# Tuning a minibinder against a YbjN domain, swap by swap

The target is a YbjN domain-containing protein from Actinomycetes, possibly a single domain of it.

Target sequence: MTEPLCATLIERYLCTRGRRYFRGQHDGEFFFVTDAHPQRLHVHLEISPAHPEVFAIRVAPACFFPAGDRALLARFADRWNTQRRGVTAIVHNSSDPQRIGVTAYKSQWIAGPVDFSEFAVFVDRAIGASIELFGELNRVAELPQTPPLMRDAG

Starting design, a 63-residue helical minibinder: MNYEEFQEKLKEAKNKKGLKKLKKFIKKNAKSKEDYRELIRYAIDYLIDEHDATEEQLQILFQ

Structure prediction before any mutation:
């Protein structure tokens, strides 16, 4: 049985995986957390409101790297991305320009009905690859265990 | 972003009223969709770690 890409499909996936999740700001947007060693990872699942055939998965910790790590992170991301391991490592500025974020990203254009089992495997594999990404990143850069506030309380 | 104000909103987000204020602060101060997700990740971790927030309480951030 196939069905269109929709919020109900994503919710069924989350429920079958026993995920505790939060509905986002628009239909088709969901957040949840996973206990991954060494740190909590946040998963964002989204059907793009502007492009309803586009499904995106974003996985990231709530921590940041100092700007001095930019070259190391860029080299890590280039190496990871060349291996084509199921998610793209994106190194990006945070809201504080002295801090850098890393996000594992996967998107897929899904124009027609999708089989639930295939959808679930797709999401599972992207999350698994993301866990691998942050596990390897932790070995080359020390991830903060508790993210600092954007500025010290003075 | 006013870091001191964000920190105060986080510390006070122990009930529905405080969580709604935190939600409004995040939406007002986020500069982009990625910035919004960044602030939400930080807030979720803080609320779990510092306030033992329930899933029902965390959902308020998204209402």
């Amino acid at each position: 049985m196939t069905e269109p890409l929709c919020a109900t499909l994503i919710e069924r996936y989350l429920c079958t995986r026993g995920r505790r999740y939060f509905r986002g700001q628009h239909d088709g947007e969901f957040f949840f957390v996973t206990d991954a060693h060494p740190q909590r990872l946040h998963v964002h699942l989204e059907i793009s409101p502007a492009h309803p055939e586009v499904f995106a998965i974003r996985v990231a910790p709530a921590c940041f790297f100092p700007a001095g790590d930019r070259a190391l992170l860029a080299r890590f991301a280039d190496r990871w991305n060349t291996q084509r391991r199921g998610v793209t490592a994106i190194v990006h500025n945070s809201s504080d320009p002295q801090r850098i974020g890393v996000t594992a990203y996967k998107s897929q254009w899904i124009a027609g009905p999708v089989d639930f089992s295939e959808f679930a495997v797709f999401v599972d594999r992207a999350i698994g690859a993301s866990i691998e990404l942050f596990g390897e990143l932790n070995r080359v850069a020390e991830l903060p265990q508790t993210p600092p506030l954007m500025r010290d309380a003075g | 972003m006013n870091y001191e104000e964000f920190q105060e909103k986080l510390k006070e987000a122990k009930n529905k009223k405080g969580l709604k204020k935190l939600k409004k602060f995040i939406k007002k101060n986020a500069k982009s969709k990625e910035d919004y997700r960044e602030l939400i990740r930080y807030a979720i971790d803080y609320l779990i770690d510092e306030h033992d927030a329930t899933e029902e309480q965390l959902q308020i951030l998204f209402q």

Nothing here has been tested at the bench: the structures and all effects on binding are a model's predictions.

The binder's helix 3 lies across the target's strands at F31, H42, H44, R58 and A60, and reaches the neighboring loops. Helix 4 rests on the target loop carrying R20 and F22, while helix 1 touches target L149.

Each trial is built on and compared with the template, the best design so far. Swaps always refer to binder residues.

## Trial 1: E34N/L58R/Q59N

Binder E34 rests on target H92. L58 and Q59 lie against target F22, and Q59 hydrogen-bonds to the backbone of target R23.

The swaps are predicted to diminish binding sharply. No reliable pose emerges, so the new contacts are unknown. Disturbing two neighbors of target F22 at once may be responsible.

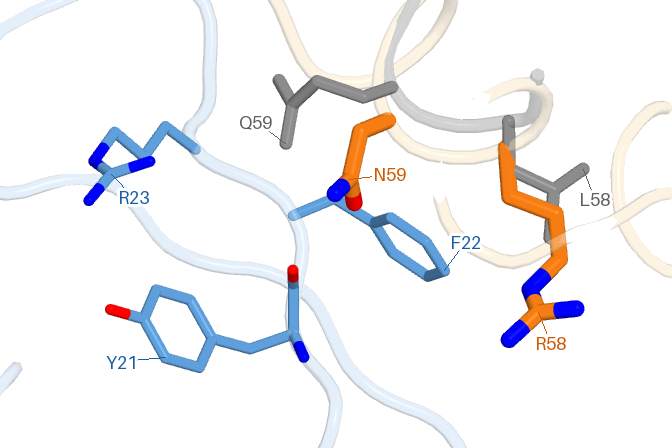
Q59N and L58R, laid onto the earlier pose, near target Y21, F22 and R23, with old side chains gray, new ones orange and target residues blue. Only one of the repeated predictions is pictured each time, with dashes for its possible hydrogen bonds; the description keeps to bonds found in a majority of the models.

## Trial 2: Y3K/E55V

Binder Y3 touches target L149, while E55 lies on target F22 and forms a salt bridge with target R20.

Predicted binding is essentially unchanged. K3 pairs with target D96 but sits near the like charge of target R99, and V55 merely touches R20. Gains and losses may cancel.

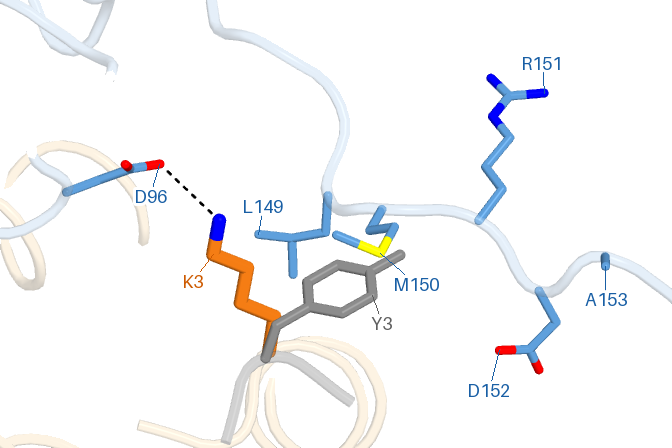
Y3K near target D96 and L149.

## Trial 3: I40M/L61F

Binder I40 contacts target F31, and L61 has no lasting partner on the target.

By the model, this variant is about as likely to bind. Neither new side chain holds a steady target contact, which suggests that I40's touch on F31 is dispensable.

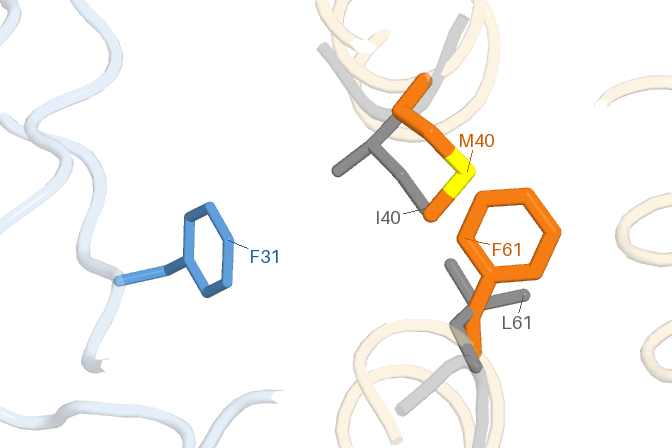
I40M and L61F with target F31.

## Trial 4: R41M/L58S/F62Y

Binder R41 lies on target H42, A60 and A62 and hydrogen-bonds to the target's P61 backbone. L58 meets target F22, and F62 spans target F22, R23, G24 and F31.

Together the swaps leave predicted binding about level. M41 settles on target F31 and H42, S58 still meets F22, and Y62 keeps F22 and F31. Nonpolar contact at binder position 41 may make up for the lost hydrogen bond.

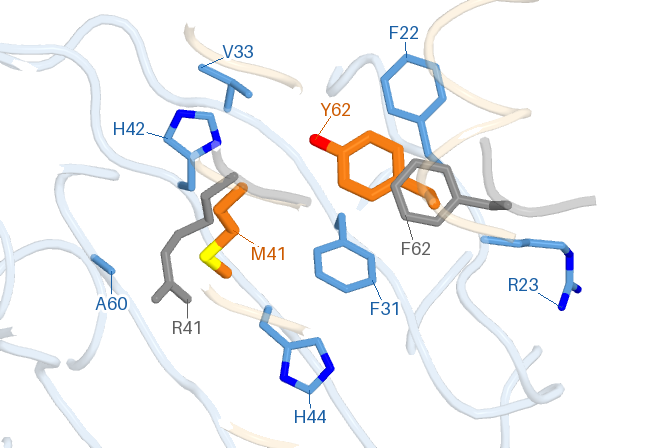
F62Y and R41M among target F22, F31 and H42.

## Trial 5: M1L/Y42I/E55T

Binder M1 grazes target M150. Y42 covers target P147 to L149, bonding to the L149 backbone, and E55 pairs with target R20.

This variant is less likely to bind, by the model. L1 has no steady contact, I42 moves to target F64 and M150, and T55 hydrogen-bonds to R20. Giving up the tyrosine's bond and the salt bridge together may cost more than these contacts return.

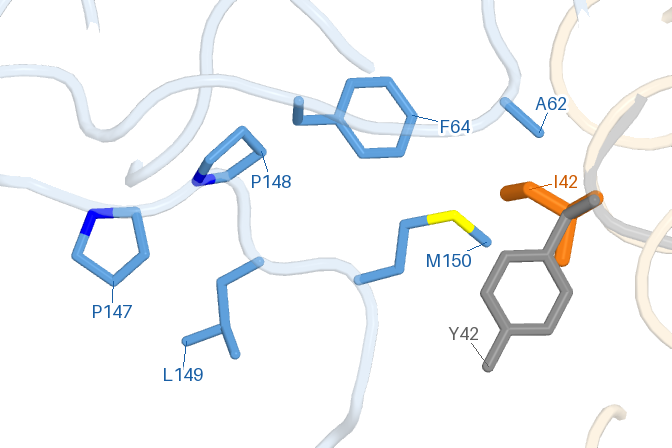
Y42I beside target F64, L149 and M150.

## Trial 6: Q7L/R41Y

Binder Q7 touches target L149, and R41 sits over target H42, A60 and A62.

The pair is predicted to boost binding, and both swaps enter the template. Y41 lies against target F31, H42 and A62, L7 only brushes L149, and binder Y3 gains a hydrogen bond to target S95. A ring plausibly suits this partly aromatic surface, though neither swap is tried alone.

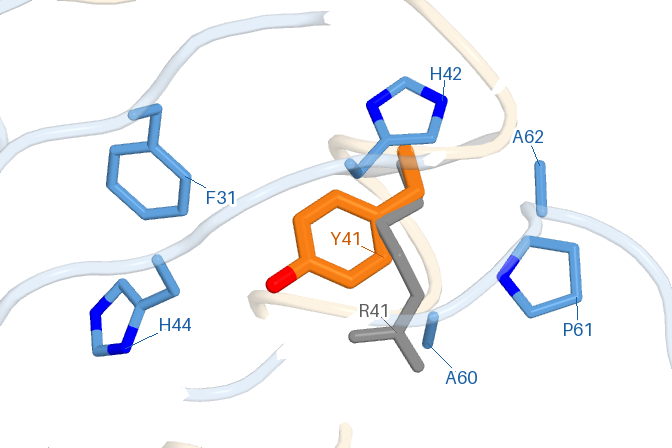
R41Y over target F31, H42 and A62.

## Trial 7: R37F/E55S

In the new template, binder R37 lies along target F31, H44 and R58, despite sharing R58's positive charge. E55 touches target R20.

Binding is predicted to diminish greatly. F37 keeps F31 and H44 but loses R58, S55 hydrogen-bonds to R20, and binder Y36 leaves target Q25 and F31. Arginines can stack on one another, so the apparent charge conflict may be a useful contact.

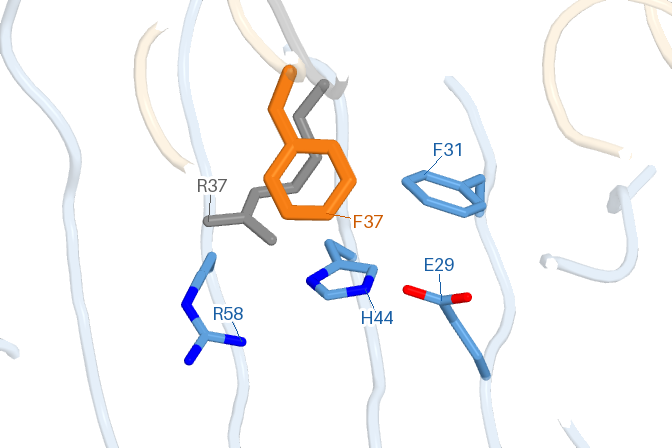
R37F near target F31, H44 and R58.

## Trial 8: D49S/E55P

Binder D49 forms a salt bridge with target R40, and E55 rests on target R20.

The model finds this variant less likely to bind. The pose shifts, S49 has no steady partner, and binder I48 also loses R40, though P55 still touches R20. Removing two acids that face arginines probably weakens the electrostatic match.

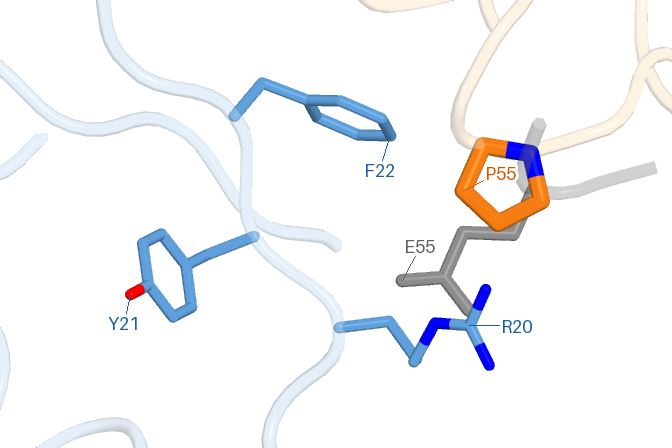
E55P beside target R20, Y21 and F22.

## Trial 9: Y41F/Y42F

Binder Y41 contacts target F31, H42 and A62. Y42 covers target P147 to L149, hydrogen-bonding to the backbone at P147 and L149.

Removing both hydroxyls is predicted to diminish binding. F41 keeps F31 and H42 but trades A62 for target V33 and V43, while F42 touches target L149 and M150 without hydrogen bonds. The hydroxyls may help position these rings.

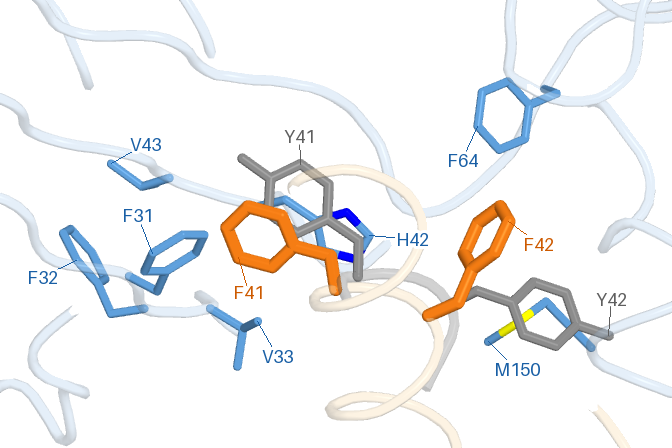
Y41F and Y42F among target F31, V33, H42 and M150.

## Trial 10: R37M/E55V/L58K

Binder R37 meets target F31, H44 and R58, E55 meets target R20, and L58 meets target F22.

The result is far less likely to bind, by the model. M37 retains H44 and R58, and V55 and K58 touch F22, but the pose moves and binder Y3 and F6 leave target L149. With trial 7, this hints that R37 matters, although both trials also remove the acid at 55.

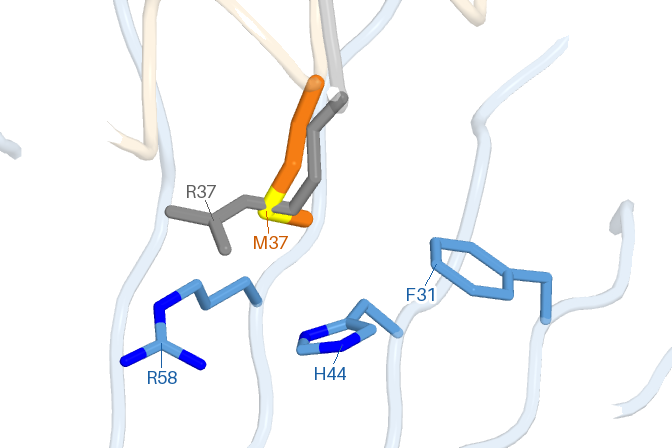
R37M with target F31, H44 and R58.

## Trial 11: I48Q/Q59M

Binder I48 leans on target R40. Q59 touches target F22 and, in this template, hydrogen-bonds to the target's Y21 backbone.

Predicted binding falls steeply. Q48 adds a hydrogen bond to R40, and M59 stays on F22, but binder Y3 and F6 lose target L149. Methionine cannot reproduce the amide's backbone bond, which may explain part of the fall.

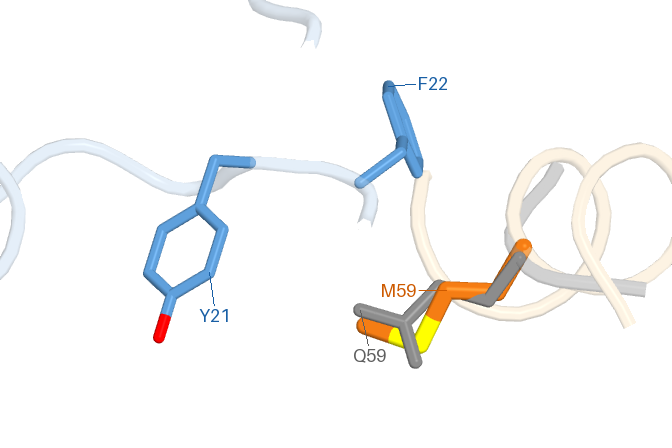
Q59M beside target Y21 and F22.

## Trial 12: E38A/L58Y

Binder E38 contacts target F64 and S94, and L58 contacts target F22.

These swaps are predicted to diminish binding. A38 keeps only F64 and Y58 stays on F22, while the pose shifts and binder Y3 moves from target L149 to F64. The bulkier residue at 58 may disturb the fit, but the contacts do not settle the cause.

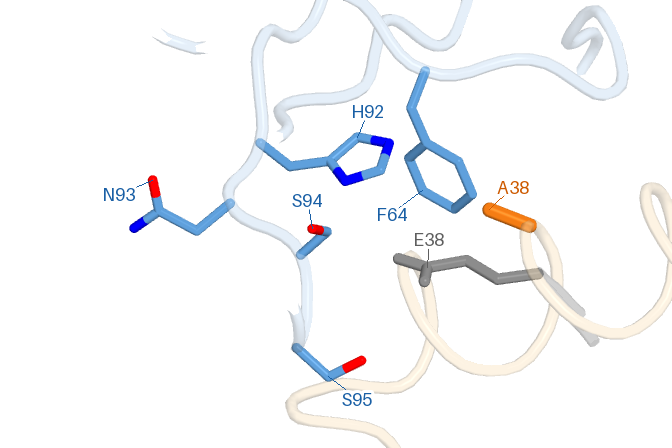
E38A near target F64, H92 and S94.

## Trial 13: L7F/I40D/Y42S

Binder L7 brushes target L149, I40 touches target F31, and Y42 holds the target's P147 to L149 stretch.

By the model, the variant is much less likely to bind. F7 and D40 have no steady target contacts, and S42 scarcely reaches target A62. Serine probably leaves a gap, and aspartate is a poor neighbor for nonpolar F31.

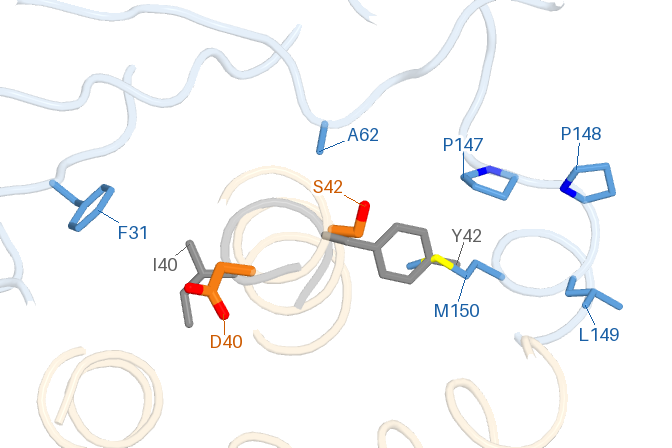
Y42S and I40D with target F31, A62 and P147 to M150.

## Trial 14: E38Q/I44V/D45E

Binder E38 meets target F64 and S94, and I44 rests on target H42. D45 hydrogen-bonds to H42 and forms a salt bridge with target R40.

The model predicts no real change in binding. In a shifted pose, Q38 hydrogen-bonds to target H92 and the target backbone at P61 and C63. V44 hardly reaches H42, and E45 keeps the H42 bond but loses R40. The new bonds may offset these losses.

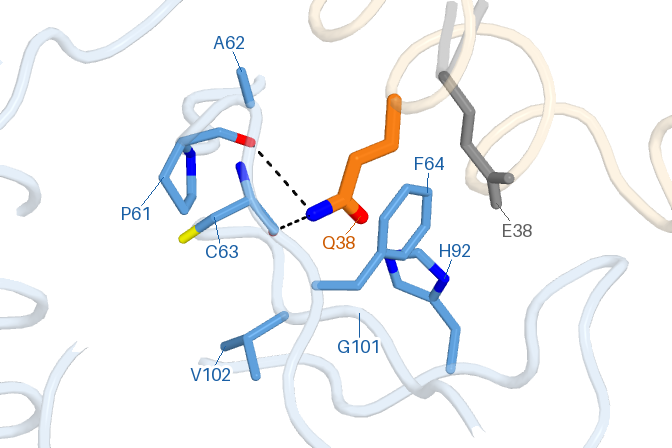
E38Q among target P61, C63, F64 and H92.

## Trial 15: Y41T/Y42W

Binder Y41 lies on target F31, H42 and A62, and Y42 bonds to the target backbone at P147 and L149.

This pair is predicted to diminish binding severely. T41 loses F31. W42 spreads over target A62, F64 and P147 to L149, but without the backbone bonds. Broader contact apparently cannot repay what the tyrosines supplied.

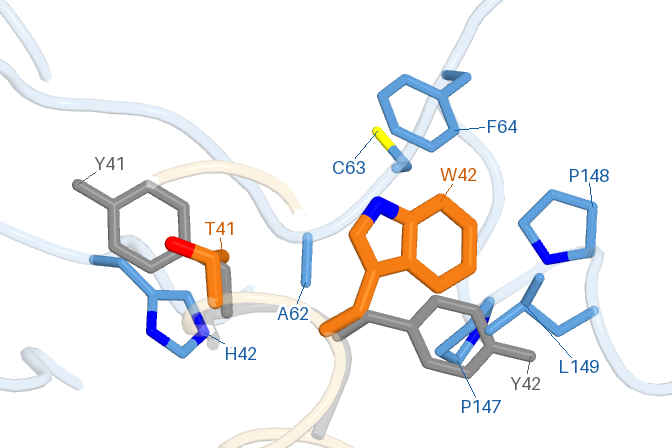
Y42W and Y41T near target H42, A62, F64 and P147.

## Trial 16: Y42W/Q59Y

Binder Y42 holds target P147 to L149, while Q59 touches target F22 and bonds to the target's Y21 backbone.

The variant is far less likely to bind, according to the model. W42 touches target F64 and P147 and bonds to the target's A62 backbone, but Y59 only skims target F22 and R23. Tryptophan may be too bulky here, and the lost amide at 59 may add to the cost.

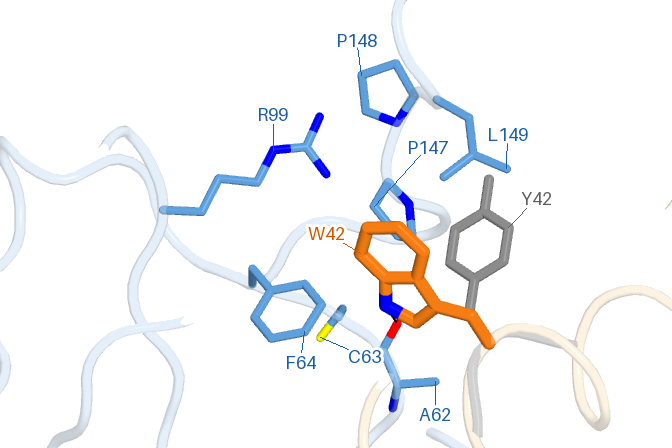
Y42W with target A62, F64 and P147.

## Trial 17: E38G/Y42I/E55D

Binder E38 contacts target F64 and S94, Y42 covers target P147 to L149, and E55 touches target R20.

The combination is predicted to boost binding, and all three swaps join the template. G38 barely meets F64, while I42 nestles against target A62, C63 and F64. D55 forms a salt bridge with R20 and touches target F22.

Y42I also appeared in trial 5, where predicted binding fell, so context seems to matter. Glycine, one helical turn away, may make room for isoleucine, and this time position 55 keeps its charge. Y41 is also present now, so no single swap can take the credit.

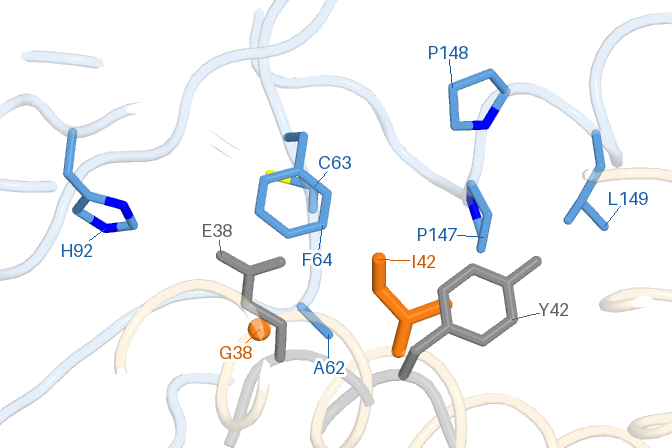
Y42I and E38G beside target A62, C63 and F64.

## Trial 18: D35A/Q59Y/F62W

Binder D35 hydrogen-bonds to target S95. Q59 now bonds to the target's R23 backbone, and F62 contacts target F22 and F31.

The swaps are predicted to diminish binding drastically. A35, Y59 and W62 keep the same neighbors, but the hydrogen bonds from 35 and 59 disappear. Contact alone seems a poor substitute for these polar links.

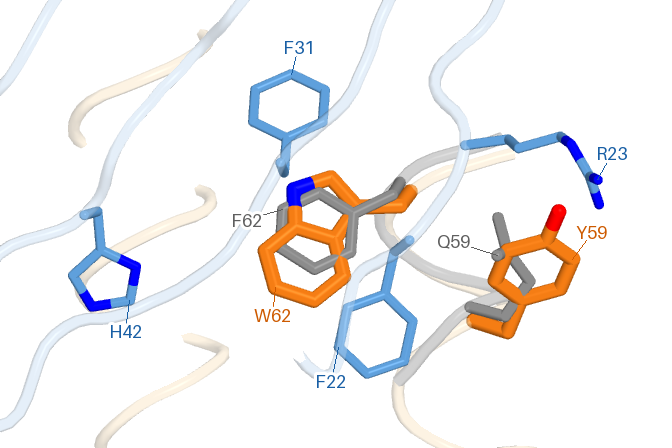
F62W and Q59Y near target F22, R23 and F31.

## What this target wants

The best design comes from trial 17 and carries Q7L/E38G/R41Y/Y42I/E55D. By the model, it is more likely to bind than the start, and its interface is confidently predicted.

Final sequence: MNYEEFLEKLKEAKNKKGLKKLKKFIKKNAKSKEDYRGLIYIAIDYLIDEHDATDEQLQILFQ

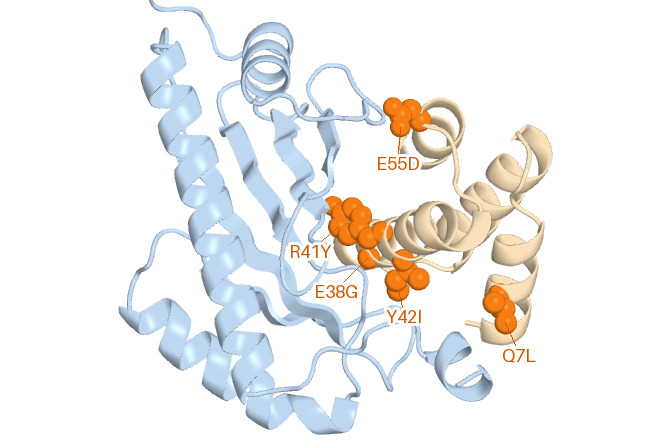
The whole final complex, with the target pale blue, the binder pale orange and side chains that differ from the start as orange spheres.

The predictions favor a closely packed center on the binder's helix 3: tyrosine at 41 against target F31 and H42, and isoleucine at 42 against target A62 to F64, accompanied by glycine at 38. On helix 4, L58 and F62 cover target F22.

Around that center, they favor binder acids at 45 and 49 for target R40, at 55 for target R20, and at 35 for hydrogen bonds to target S95. They also favor keeping binder R37 along target H44 and R58, and Q59 on the backbone beside target F22. Every variant replacing either residue is predicted to bind far more weakly.

Since all swaps came in groups, the warnings are inferences too. The predictions argue against tryptophan or serine at binder position 42, threonine at 41, an acid at 40, and trading side chains that hydrogen-bond to the target's loops for ones that only touch them.